# An antibody interface with a DUF6455 protein, side chain by side chain

The target was a DUF6455 domain-containing protein from Roseobacteraceae, and the sequence used may represent just one domain. The modelled binding site covered a loop near the N-terminus and neighboring helices, mixing hydrophobic and charged side chains.

Target sequence: MKPLGSLKRHFWLAKRMAKTTGVDLEQARADGALSQKDWAGMVARCRSCTAPEACSNWLDKSELSGGAESQPSYCENRARLQSLKPETTTLCGQD

Starting antibody Fv: VH: QVELVQSGAEVKKPGESLKISCKGSGYNFENYFIGWVRQAPGKGLEWMGEIIPLLGESEYSPSFQGQVTISADKSISTAYLQWSSLKASDTAMYYCARLGYGHFTFAYWGQGTLVTVSS VL: DIALTQPASVSGSPGQSITISCTGTSSDDGEFYSFSWYQQHPGKAPKLMIYEVSKRPSGVSNRFSGSKSGNTASLTISGLQAEDEADYYCSSHIESLGITVFGGGTKLTVL

All structures and outcomes described here were predicted, and none came from measurement. Antibody residues carry H: or L: for the heavy or light chain, while target residues have no prefix. Numbering is sequential along each chain. Every variant was made from, and compared with, the best design so far, called the baseline.

## The second and third heavy-chain loops

Changing H:Glu57 to Ala in CDR-H2 left computed binding about the same, and the baseline stayed. The glutamate had only grazed Leu7, Ala40 and Arg47, whereas alanine rested against Leu7. The acid apparently contributed little here.

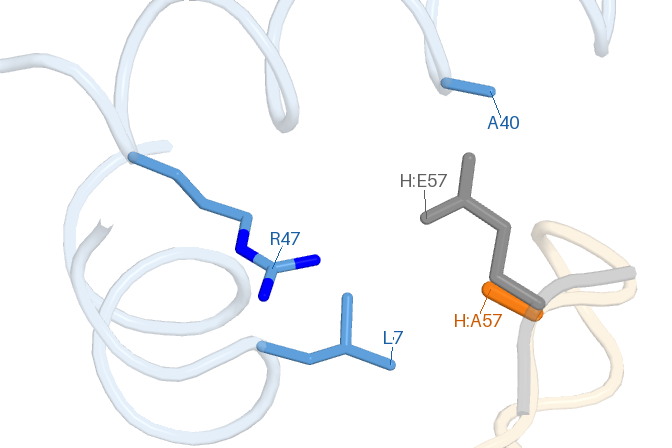
H:Glu57 to Ala, with the old side chain in gray, the new one in orange, and target residues Leu7, Ala40 and Arg47 in blue. Throughout, dashed lines are the polar contacts of just the one model drawn; the description keeps to bonds found in a majority of the models.

H:Tyr101 to Glu, in CDR-H3, was favored by the calculation and became the baseline. Tyrosine had made no lasting contact, but glutamate lay against Trp12 and formed a salt bridge with Lys15. Those gains may have outweighed the loss of contact between H:His103 and Trp12.

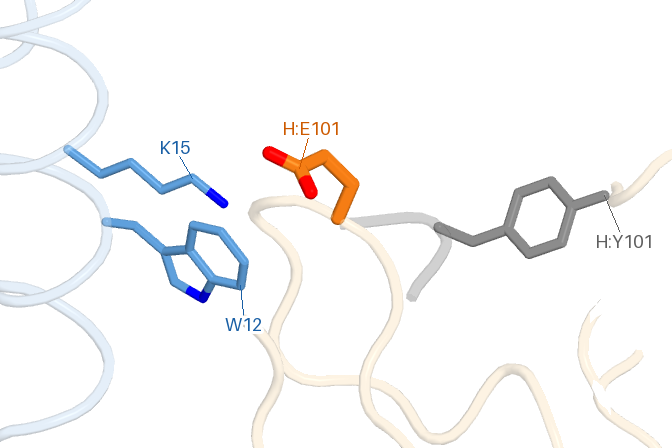
H:Tyr101 to Glu beside Trp12 and Lys15, with the old binder laid onto the new pose.

Back in CDR-H2, H:Ser58 to Thr made little predicted difference and was not kept. Neither side chain engaged the target steadily, so the extra methyl group presumably had nothing to offer.

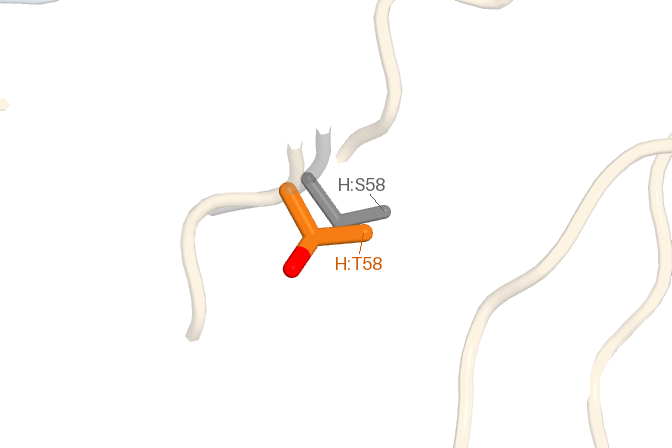
H:Ser58 to Thr, with no target residue close enough to draw.

## Around the target's N-terminal segment

The next variant combined H:Asn28 to Thr in CDR-H1 with L:Gly98 to Arg in CDR-L3. It was predicted to bind more tightly, and both changes entered the baseline. Threonine gave up a hydrogen bond to Glu26. Where glycine had only brushed the target, arginine hydrogen-bonded to the Leu4 backbone and lay along Gly5 and Ser6, despite the like charge of nearby Arg47.

Elsewhere, H:Glu59 gained a hydrogen bond to the Leu7 backbone and a salt bridge with Arg47, while H:Glu101 lost its bridge to Lys15. This variant alone could not show which change was responsible.

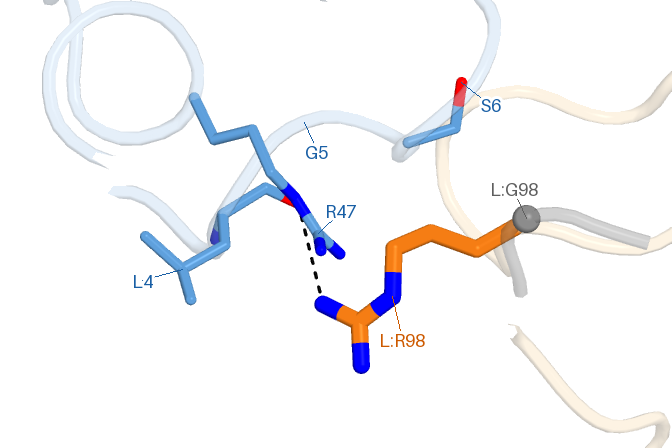
L:Gly98 to Arg, with Leu4, Gly5, Ser6 and Arg47.

Computed binding went down with L:Glu95 to Tyr in CDR-L3, and the change was dropped. Glutamate had hydrogen-bonded to the backbone and side chain of Ser6 and formed a salt bridge with Arg9. Tyrosine merely leaned on Arg9, suggesting that a neutral ring could not replace that polar network.

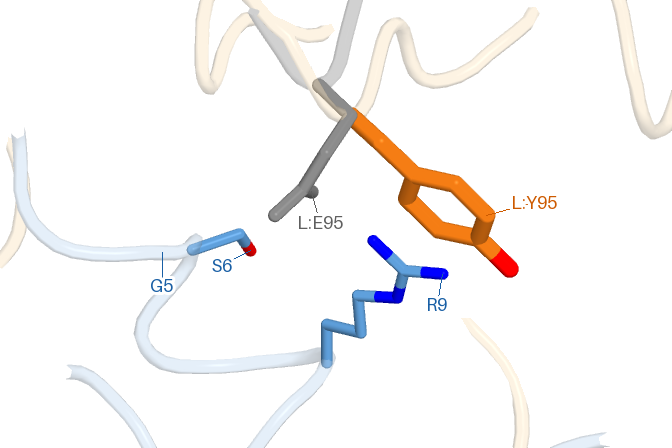
L:Glu95 to Tyr, near Gly5, Ser6 and Arg9.

H:Glu59 to Trp, in CDR-H2, was strongly disfavored by the calculation and set aside. Tryptophan still touched Leu7 but lost the backbone hydrogen bond and the Arg47 salt bridge. Its bulk may also have disturbed its neighbors, since H:Phe33 parted from Leu7 and H:Leu55 from Trp39.

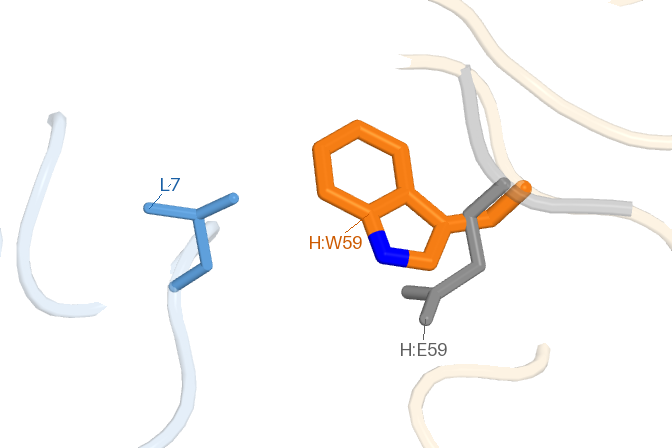
H:Glu59 to Trp beside Leu7, with the old binder laid onto the new pose.

With L:Thr100 to Trp in CDR-L3, the antibody was predicted to bind more weakly, so the baseline held. Tryptophan pressed against Lys8, which threonine had scarcely reached. The contacts did not explain the decline.

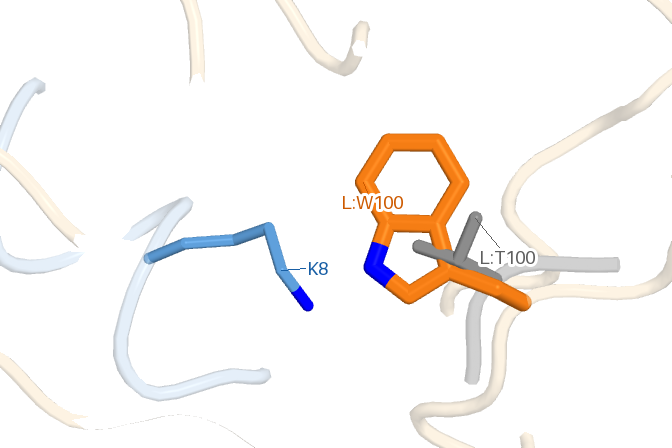
L:Thr100 to Trp, next to Lys8.

## Along the helical face

H:Leu54 to Phe in CDR-H2 came together with H:Phe104 to Glu in CDR-H3. The pair was predicted to be damaging and was discarded. H:Phe54 kept Arg29 and Trp39 as partners and gained a backbone hydrogen bond to Gln36, but lost Phe11. H:Glu104 retained contact with Lys8 but not Arg9, and formed no salt bridge with either. Poorer packing at either position could have been the cause.

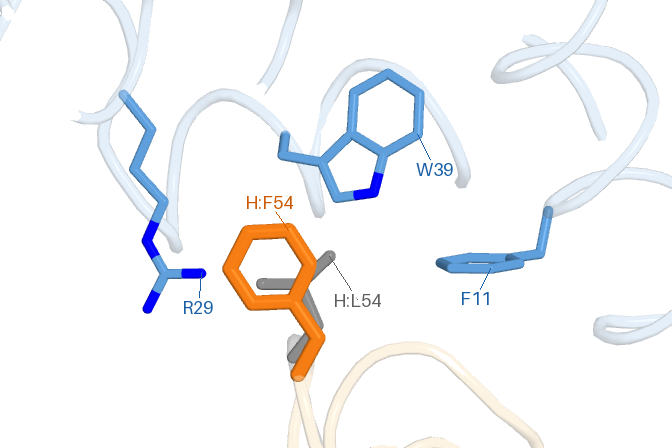
H:Leu54 to Phe, among Phe11, Arg29 and Trp39.

H:Asn31 to Lys, in CDR-H1, raised computed binding and was carried forward. Asparagine had been loosely in touch with Phe11, Trp12, Lys15 and Glu26. Lysine formed a salt bridge with Glu26, probably because it offered both reach and a complementary charge.

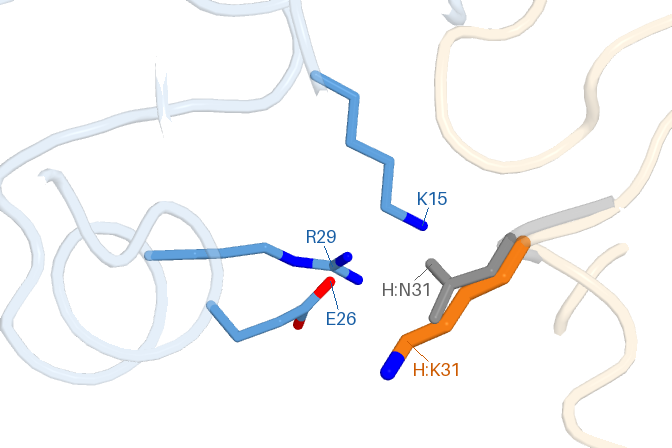
H:Asn31 to Lys, with Lys15, Glu26 and Arg29.

Next door, H:Glu30 to Asp was predicted to be tolerated without benefit, leaving the baseline in place. Both acids formed a salt bridge with Arg29, so side-chain length seemed to matter little.

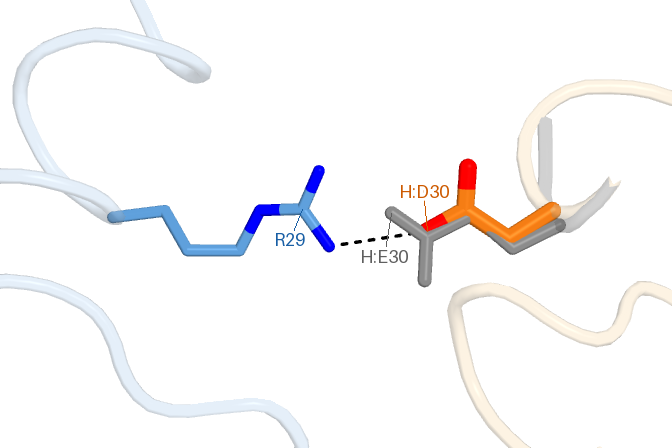
H:Glu30 to Asp, beside Arg29.

The calculation was indifferent to H:Gly102 to Ser in CDR-H3, and glycine stayed. Both residues only skimmed Trp12, and a new hydrogen bond from L:Thr100 to Lys8 brought no evident advantage.

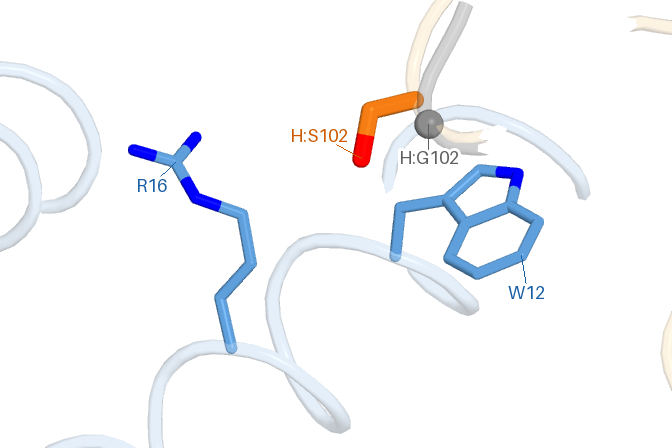
H:Gly102 to Ser, with Trp12 and Arg16.

## Where the heavy and light loops meet the target

Combining H:Glu59 to Ile with H:Gly102 to Met sent computed binding sharply down, and neither was kept. Methionine reached Trp12 and Arg16, while isoleucine stayed against Leu7 but lost the backbone hydrogen bond and the Arg47 salt bridge. The resemblance to the tryptophan variant at H:59 pointed to those lost bonds, although methionine's effect was not isolated.

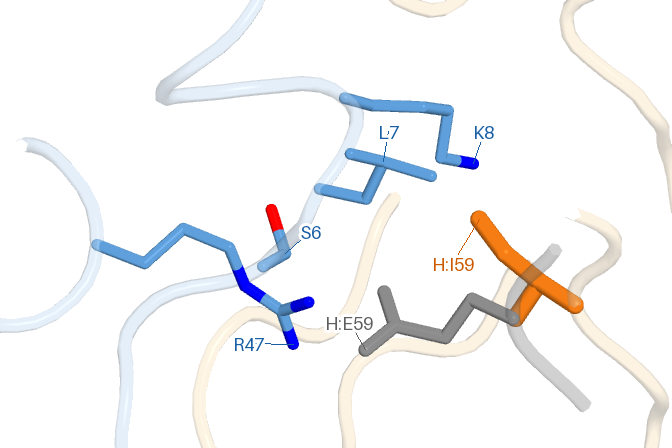
H:Glu59 to Ile, near Ser6, Leu7, Lys8 and Arg47.

L:Glu95 to Met was disfavored by the calculation, so glutamate remained. Like tyrosine, methionine touched Arg9 without the salt bridge or the hydrogen bonds to Ser6. A flexible chain and a ring had now both fallen short, implicating the missing carboxylate more than shape.

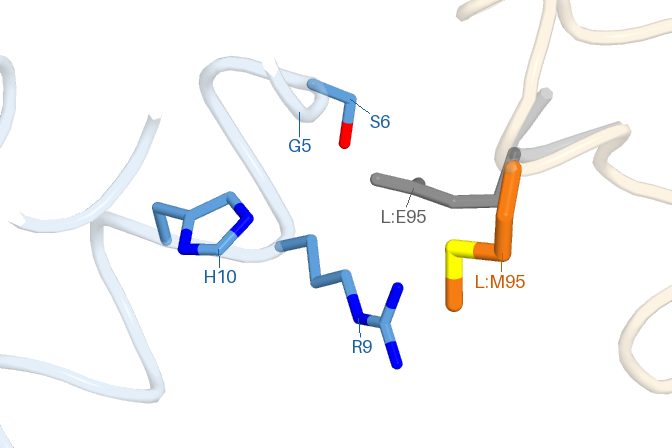
L:Glu95 to Met, with Gly5, Ser6, Arg9 and His10.

A variant carrying H:Ile52 to Tyr in CDR-H2 and L:Arg98 to Ile in CDR-L3 was predicted to bind far more weakly and was rejected. The antibody adopted a different pose. H:Ile52 had sat against Leu7 and Phe11, but tyrosine hydrogen-bonded to Arg16 and Glu63. L:Ile98 met Leu7 and Phe11 instead of the N-terminal loop. Either change, or both, might have driven the rearrangement.

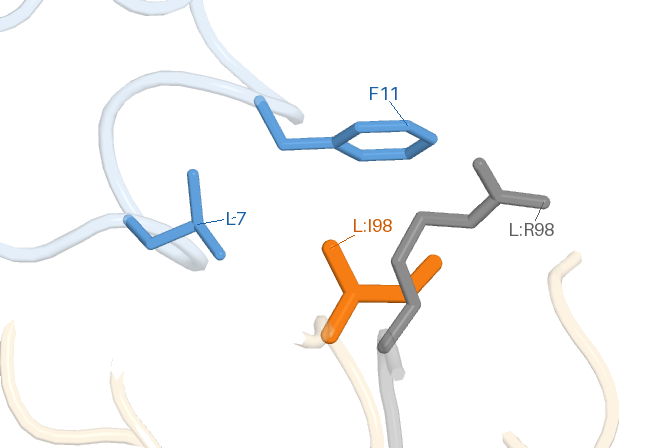
L:Arg98 to Ile beside Leu7 and Phe11, with the old binder laid onto the new pose.

In CDR-H3, H:Glu101 to Trp lowered computed binding and was not adopted. Tryptophan preserved the Trp12 contact and added one with Lys15, so contacts alone did not account for the result. An acid may suit the positive surroundings better, even without a steady salt bridge, which would also fit its advantage over tyrosine.

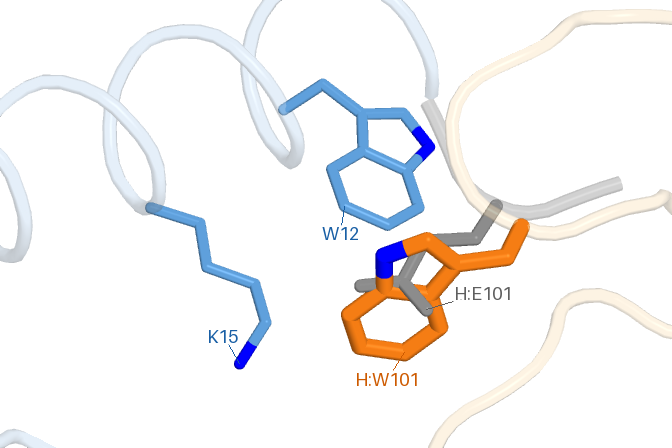
H:Glu101 to Trp, with Trp12 and Lys15.

Reverting L:Arg98 to Gly was predicted to be damaging, and arginine stayed. The hydrogen bond to the Leu4 backbone and the contact with Gly5 disappeared, leaving only a faint touch on Ser6. L:Glu95 also sat less closely against Ser6. This single change indicated that arginine contributed in its own right.

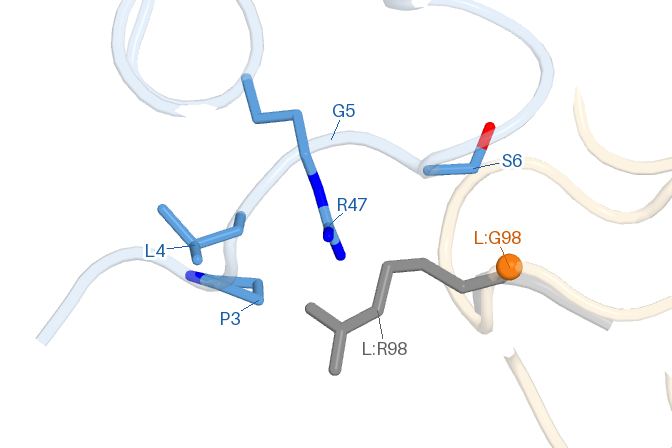
L:Arg98 to Gly, near Pro3, Leu4, Gly5, Ser6 and Arg47.

## The interface as a whole

The best design carried H:Asn28 to Thr, H:Asn31 to Lys, H:Tyr101 to Glu and L:Gly98 to Arg, of which the threonine was never tested alone. It was predicted to bind far more tightly than the starting antibody, with a confidently modelled interface.

Final sequence: VH: QVELVQSGAEVKKPGESLKISCKGSGYTFEKYFIGWVRQAPGKGLEWMGEIIPLLGESEYSPSFQGQVTISADKSISTAYLQWSSLKASDTAMYYCARLGEGHFTFAYWGQGTLVTVSS VL: DIALTQPASVSGSPGQSITISCTGTSSDDGEFYSFSWYQQHPGKAPKLMIYEVSKRPSGVSNRFSGSKSGNTASLTISGLQAEDEADYYCSSHIESLRITVFGGGTKLTVL

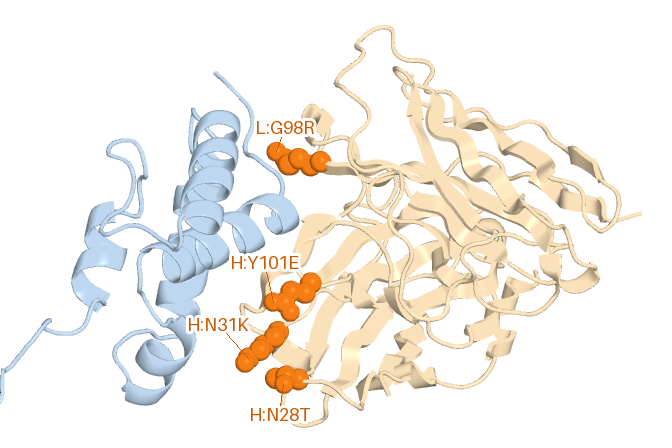
The final complex, with the target in pale blue, the binder in pale orange, and side chains that differ from the start as orange spheres.

The predictions favored a hydrophobic center surrounded by well-placed charges. H:Phe33, H:Ile52, H:Leu54 and H:Leu55 together covered Leu7, Phe11 and Trp39, while H:Phe104 lay against Lys8 and Arg9, and H:Glu50 paired with Lys8. None of these was changed alone, so their roles rested mainly on modelled contacts.

Around that center, the calculation preferred glutamate at H:59 for Arg47 and the Leu7 backbone, at L:95 for Ser6 and Arg9, and at H:101 near Trp12 and Lys15. It also favored lysine at H:31 opposite Glu26 and arginine at L:98 along the N-terminal loop. Either acid served at H:30, and small substitutions were tolerated at H:57, H:58 and H:102.

The predictions argued against trading the glutamates at H:59, H:101 and L:95 for hydrophobic or aromatic side chains, and against tryptophan at L:100. On this target, they favored complementary charges and hydrogen bonds to the backbone over added hydrophobic bulk.